Biochemist: What are we starting from?

Structural biologist: The target is a Nitrosopumilus output domain-containing protein from a Thermoprotei archaeon, and the binder is a nanobody. Every structure and binding effect here is predicted by assessing modelled interfaces, not measured.

Target sequence: MGLPTRARLVKEAVDEALSLFGPSVREVVYYHCEVKFGVKREEVVFRLGELMSCLEEIFSEASKVVERQILDRLSVKLKVDLKGRGLRELAEGLEELLASL

Starting nanobody, numbered sequentially along its chain: QVQLVETGGGSVQAGDSLTLSCAASERTSGIVIEGWYRQVPGKEREPVAALIINTGGTNYADSVEGRFTISRDNAKNTMYLRMSSLKPEDTAVYYCAALVFNGNLQLKEYWGQGTQVTVSS

The predicted pose of the binder on its target:
Amino acid sequence: MGLPTRARLVKEAVDEALSLFGPSVREVVYYHCEVKFGVKREEVVFRLGELMSCLEEIFSEASKVVERQILDRLSVKLKVDLKGRGLRELAEGLEELLASL
Amino acid sequence: QVQLVETGGGSVQAGDSLTLSCAASERTSGIVIEGWYRQVPGKEREPVAALIINTGGTNYADSVEGRFTISRDNAKNTMYLRMSSLKPEDTAVYYCAALVFNGNLQLKEYWGQGTQVTVSS
């Protein structure tokens, strides 16, 4: 599995998790993250720590629910156990994780 | 359970304005995002506008941007959709929806029953 394919799977996991709450919610989150945090939709895969900060601003305590949904889907797509990790922790080792698969 | 009640629908002529209201039950707390959707007969329900409670950030469908404004009165727990420069293609049933965090690590989506807006040419 090449790096572009793994990056696509990360993007898909984020899209799917946000879509659980409806397409309007997903679009609002992406718009807010771009205008307030400078995270473009296509950059999310490389800026998961900033995505988490954006989710915390939008969702406050509920951001942990959204974070878990993203991680659960990513765990399935990449076939990697992500239990006990957060998005910020994943962001710090993301390049190495994607390369080791 | 969260209850959402839409009001303000009706029949108007093209170019007119109309304001919809969505009142959430008094005891409702934990609303994170609220929004308006619409359904035209024979088509799927589509998003119209959304508002992030914590930040006041808004998002609009391209077809309504510049004409519609979503807003909220937190004291009344009520969301509004001010629709101006209405067109016949805005004719639809309008639904409000809320995404609510209940503190038991649950996010749930709730819907109103809808209000009809009809715009004649």
């Amino acid at each position: 599995m090449g790096l572009p394919t793994r990056a696509r799977l990360v993007k898909e996991a984020v899209d799917e998790a946000l879509s659980l709450f409806g397409p309007s919610v997903r679009e609002v989150v992406y718009y807010h993250c771009e205008v307030k945090f400078g995270v473009k939709r296509e950059e999310v895969v490389f800026r998961l720590g900033e995505l988490m900060s954006c989710l915390e601003e939008i969702f406050s305590e509920a951001s942990k629910v959204v974070e878990r949904q993203i991680l659960d889907r990513l765990s399935v797509k990449l076939k990697v156990d992500l239990k006990g990790r957060g998005l910020r922790e994943l962001a710090e080792g993301l390049e190495e994780l994607l390369a080791s698969l | 359970q969260v209850q959402l009640v839409e009001t303000g629908g009706g029949s108007v002529q093209a170019g007119d304005s109309l304001t919809l209201s969505c009142a959430a039950s008094e005891r409702t707390s934990g609303i994170v995002i609220e929004g308006w959707y619409r359904q035209v007969p024979g088509k799927e329900r589509e998003p119209v506008a959304a508002l992030i409670i914590n930040t006041g950030g808004t998002n609009y469908a391209d077809s309504v941007e510049g004409r519609f404004t979503i807003s909220r009165d937190n004291a009344k727990n009520t969301m509004y959709l001010r629709m101006s420069s209405l067109k016949p293609e805005d004719t639809a049933v309008y639904y409000c929806a809320a995404l609510v965090f209940n503190g038991n690590l649950q996010l749930k989506e709730y819907w109103g029953q809808g209000t009809q807006v009809t715009v004649s040419s």

The nanobody lies across a largely helical surface. In CDR1, V32 meets target F59, and I33 meets V25, I58 and F59. CDR2 reaches target V28, H32, E57 and I58, while CDR3 covers F21, V25, E61, A62 and V65. Framework residues Y37 and P47 rest against target S24.

Biochemist: With that as the template, what does E109N do?

Structural biologist: E109, in CDR3, only grazes target F21. The mutant comes out ahead in the prediction and becomes the template. N109 hydrogen-bonds to the F21 backbone, plausibly because its amide can donate a bond where a carboxylate cannot. Elsewhere, binder I33 gains target V28, and Y37 gains P23 and a hydrogen bond to the S24 backbone.

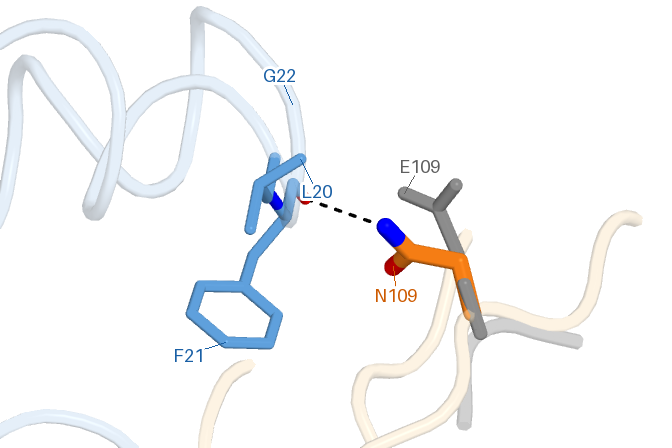
E109N near target L20, F21 and G22, with the old side chain gray, the new one orange and target residues blue. Each close-up shows one of several predicted models, with close polar atoms joined by dashes; the text counts only contacts that most of the models share.

Biochemist: What about I33Y?

Structural biologist: I33 sits in CDR1 against target V25, V28, I58 and F59. Tyrosine is predicted to impair binding severely. No reliable pose emerges, so I can only infer that this hydrophobic patch lacks room for a large ring with a polar tip.

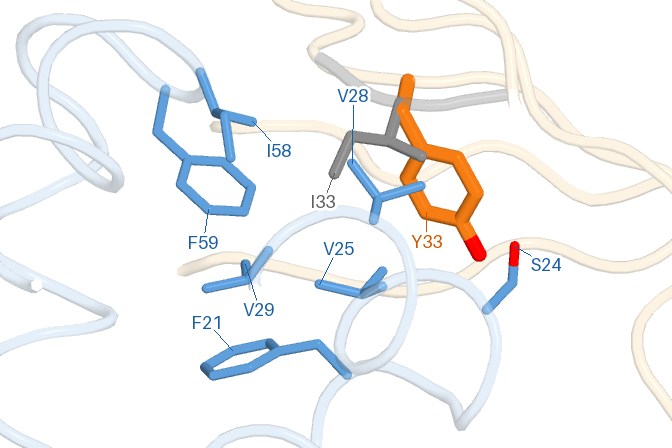
I33Y with target V25, V28, I58 and F59.

Biochemist: And F101L, in CDR3?

Structural biologist: The phenylalanine lies against target E61 and A62. This is a large predicted loss. L101 ends up brushing S24 and V25 instead, and binder I33, P47 and N59 lose target I58, P23 and Y31, respectively. The pose seems to shift, suggesting that the flat ring helps seat the loop.

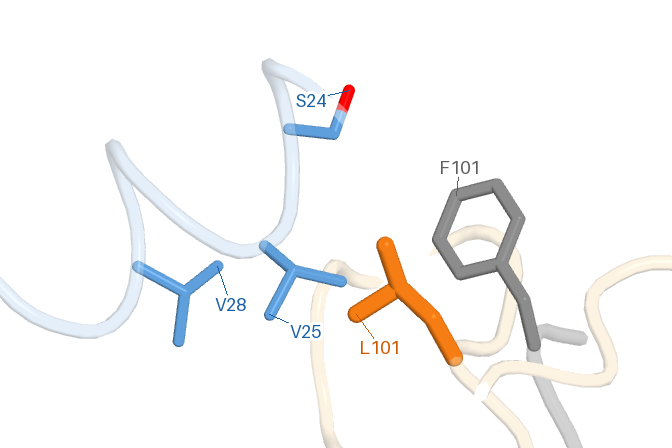
F101L near target S24, V25 and V28, with the old binder laid onto the new pose.

Biochemist: How does G57T fare?

Structural biologist: G57, in CDR2, has only glancing contact with target V28 and H32. The mutant is expected to be a stronger binder and takes over as the template. T57 nestles against Y31 and H32 and hydrogen-bonds to H32, though binder N59 loses Y31. Threonine probably fills an empty space while placing a hydroxyl beside the histidine.

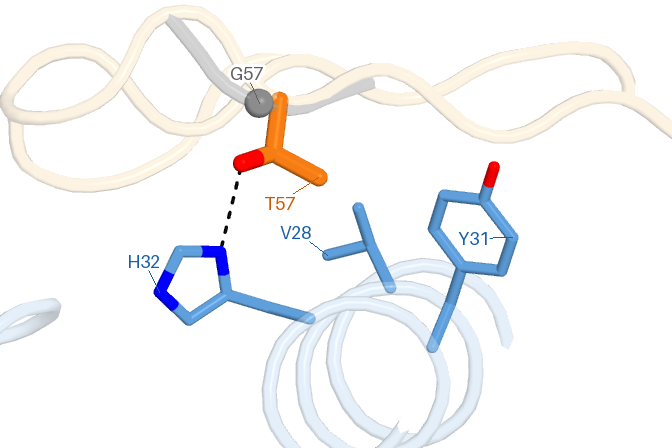
G57T beside target V28, Y31 and H32.

Biochemist: What happens with L99A?

Structural biologist: L99, in CDR3, presses against target F21 and V25. The mutant comes out far behind in the prediction. Alanine scarcely reaches either residue, and although binder N109 now leans on F21, that apparently cannot replace the hydrophobic surface the leucine buried.

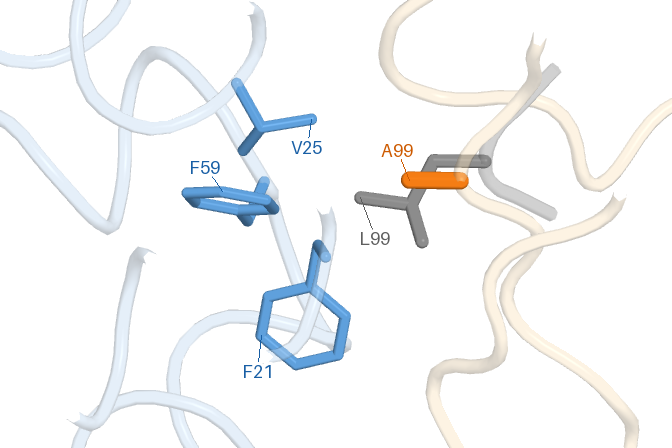
L99A with target F21, V25 and F59.

Biochemist: Suppose T58R and L99E come together?

Structural biologist: T58, in CDR2, skims target V28 and Y31, while L99 covers F21 and V25. The pair is expected to reduce affinity sharply. R58 just brushes Y31, and E99 keeps only V25. Binder P47 loses target P23 and S24, and L107 loses A62. A charge in a greasy site is a likely problem, but the two edits are not separated.

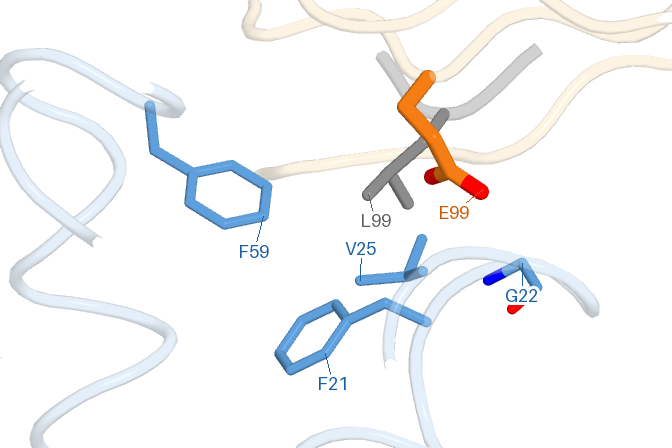
L99E with target F21, G22, V25 and F59.

Biochemist: What does I52Y do?

Structural biologist: I52, in CDR2, touches target V28, H32 and I58. Tyrosine brings a large predicted loss, with no dependable pose. Either its bulk or its hydroxyl could be hard to accommodate between those residues.

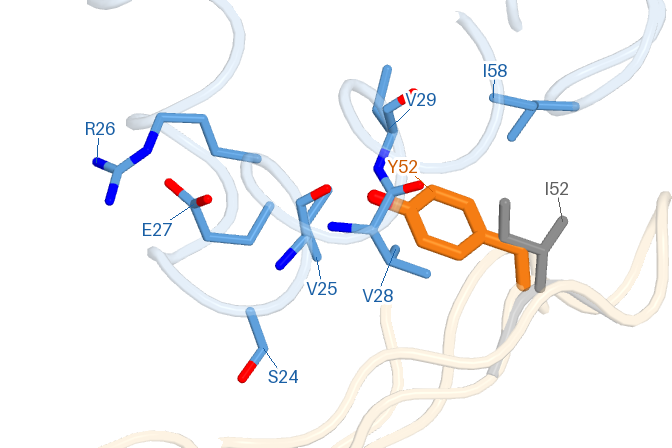
I52Y near target V25, V28, V29 and I58, with the mutant laid onto the template's pose.

Biochemist: And I52F, the ring without the hydroxyl?

Structural biologist: It replaces the same isoleucine against target V28, H32 and I58, and is expected to be a much weaker binder. Again the model cannot place the nanobody with confidence. The hydroxyl alone therefore cannot explain the tyrosine result, and size or shape looks more likely.

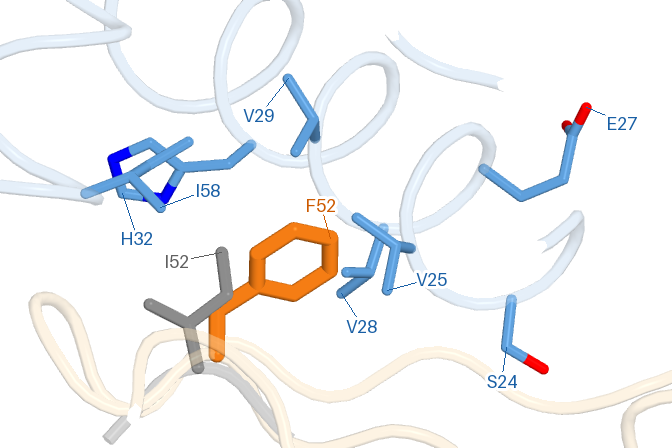
I52F near target V28, H32 and I58, with the mutant laid onto the template's pose.

Biochemist: How about I52L with L99W?

Structural biologist: These change both the contact with target V28, H32 and I58 and the one with F21 and V25. The mutant falls far behind in the prediction and has no trustworthy pose. Tryptophan may be too big, or leucine's different branching may fit poorly; this pair cannot tell us which.

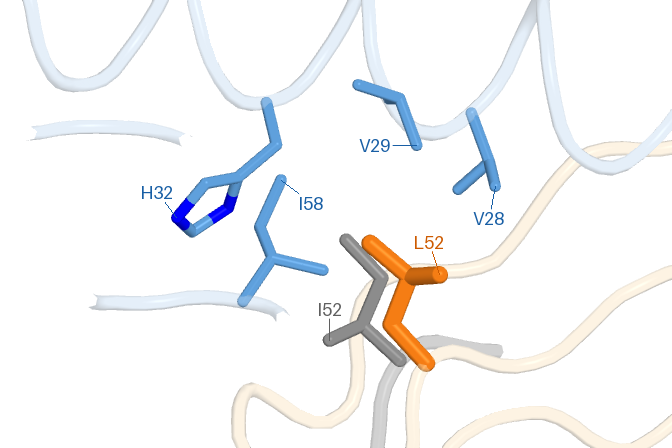
I52L with target V28, V29, H32 and I58.

Biochemist: What of I53V with F101Y?

Structural biologist: I53, in CDR2, has no consistent target contact, and F101 lies against target E61 and A62. Together the edits give a predicted gain, and both enter the template. V53 still makes no lasting contact, and Y101 keeps the same partners. Retaining a ring fits what F101L suggested, but the contacts do not explain the gain, and neither edit can be credited alone.

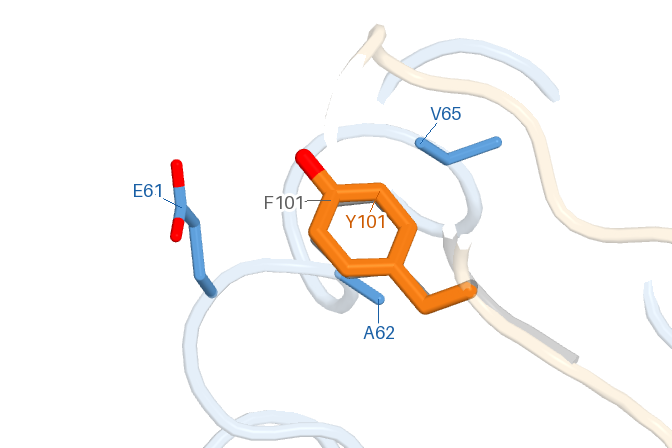
F101Y beside target E61, A62 and V65.

Biochemist: What does T57Q give?

Structural biologist: T57 touches target Y31 and H32 and hydrogen-bonds to H32. Glutamine is predicted to impair binding greatly. It still touches both, but the hydrogen bond goes. Binder Y37 trades its bond to the target S24 backbone for another to that serine, P47 loses P23, A50 loses S24, and N59 regains Y31. The longer side chain probably misplaces its polar group and nudges the interface.

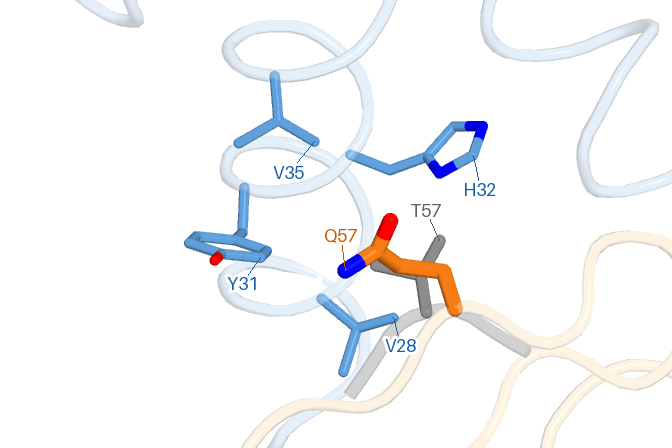
T57Q with target V28, Y31, H32 and V35.

Biochemist: And T57Y together with L105F?

Structural biologist: T57 holds target Y31 and H32, and L105, in CDR3, rests on V65. The predicted loss is large, and no convincing pose remains. Tyrosine may overfill the space that suits threonine, though the phenylalanine could also contribute.

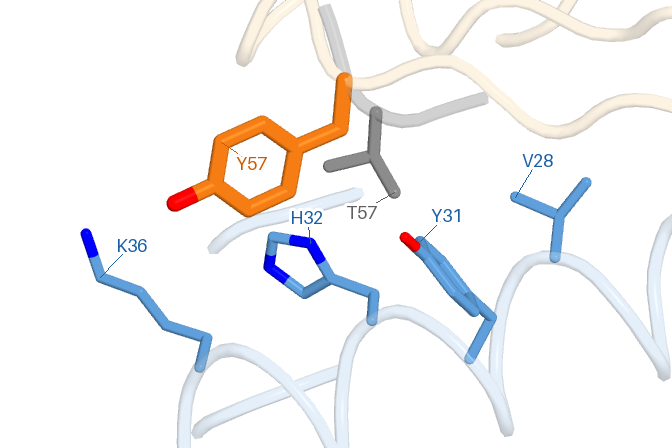
T57Y with target V28, Y31, H32 and K36.

Biochemist: How do N59K and L99M fare together?

Structural biologist: N59, in CDR2, meets target V28, while L99 meets F21 and V25. This mutant comes out behind in the prediction, so the template stays. Yet K59 adds Y31, M99 adds F59, and binder N109 settles against F21. The contacts do not account for the loss, although both new side chains are flexible and may be costly to hold still.

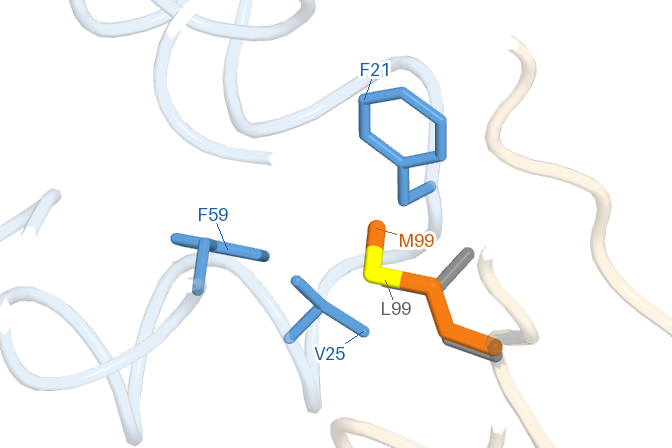
L99M with target F21, V25 and F59.

Biochemist: What about I33S plus L105Y?

Structural biologist: I33 lies among target V25, V28, I58 and F59, and L105 against V65. The combination is expected to reduce affinity greatly. Y105 keeps V65, but S33 only grazes V25 and V28 and loses I58 and F59. Leaving that hydrophobic patch uncovered is the likelier cause, though neither edit is isolated.

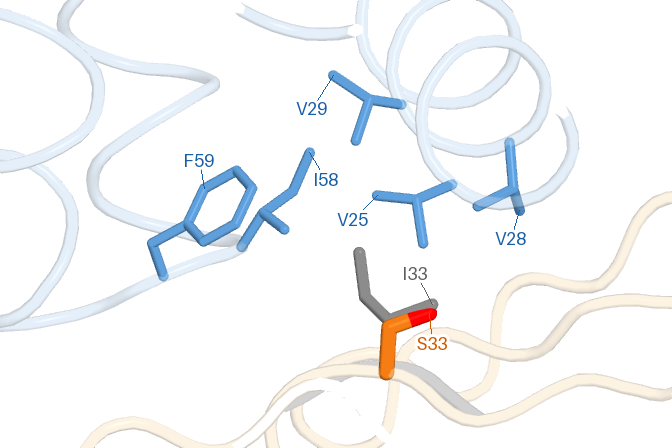
I33S with target V25, V28, V29, I58 and F59.

Biochemist: What happens with T57L?

Structural biologist: The threonine contacts target Y31 and H32, with its hydrogen bond to H32. The leucine mutant is expected to be a far weaker binder. It touches both residues but cannot make that bond. Binder Y37 and P47 lose target P23, and Y37 again swaps its S24 backbone bond for another to that serine. As with glutamine, contact alone seems insufficient without a small, well-placed polar group.

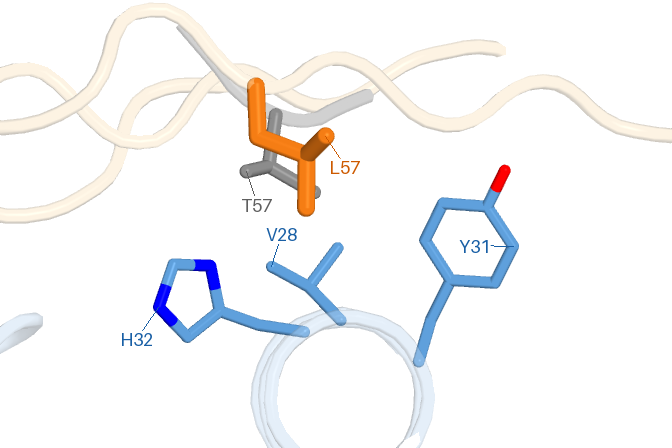
T57L beside target V28, Y31 and H32.

Biochemist: And T58H?

Structural biologist: T58 lightly brushes target V28 and Y31. Predicted binding is essentially unchanged, and the template keeps its threonine. Histidine makes the same faint contacts, so this position probably contributes little to the interface.

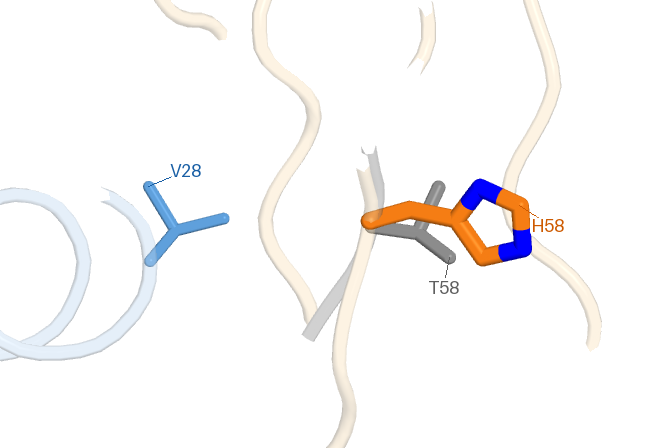
T58H near target V28.

Biochemist: Which design is best overall?

Structural biologist: The template carrying I53V, G57T, F101Y and E109N. It comes out far ahead of the start in the prediction, with a confidently modelled interface.

Final nanobody: QVQLVETGGGSVQAGDSLTLSCAASERTSGIVIEGWYRQVPGKEREPVAALIVNTGTTNYADSVEGRFTISRDNAKNTMYLRMSSLKPEDTAVYYCAALVYNGNLQLKNYWGQGTQVTVSS

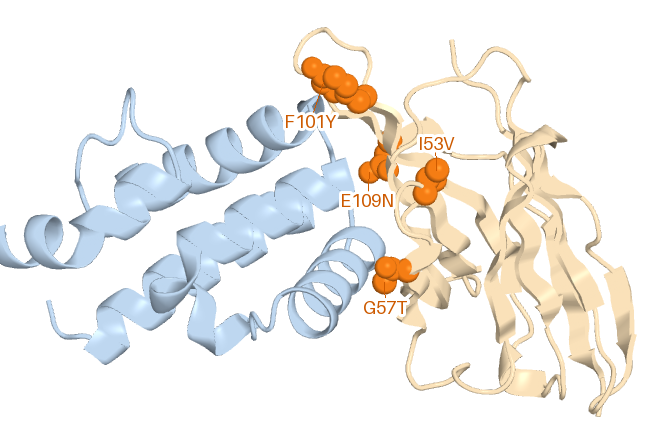
The final complex, with the target pale blue, the binder pale orange and side chains that differ from the start as orange spheres.

Biochemist: So what does this target want from a binder?

Structural biologist: The predictions favor medium-sized aliphatic side chains over its hydrophobic middle: binder I33 against target V25, V28, I58 and F59, I52 against V28, H32 and I58, and L99 against F21 and V25. V32, L105 and L107 extend that cover, and an aromatic ring at 101 suits target E61 and A62.

Around the edge, they favor compact hydrogen-bonding side chains: binder T57 for target H32 and N109 for the F21 backbone. The modelled interface also has N54 bonding to target S60 and the I58 backbone, and framework Y37 to the S24 backbone. Binder position 58 tolerates histidine as well as threonine.

The predictions argue against rings at 33 or 52, alanine at 99, leucine at 101, and longer side chains at 57. Serine at 33 and a charge or tryptophan at 99 also look unfavorable, though that evidence comes only from paired edits. Close fit and well-placed hydrogen bonds appear to matter more than simply touching more of the target.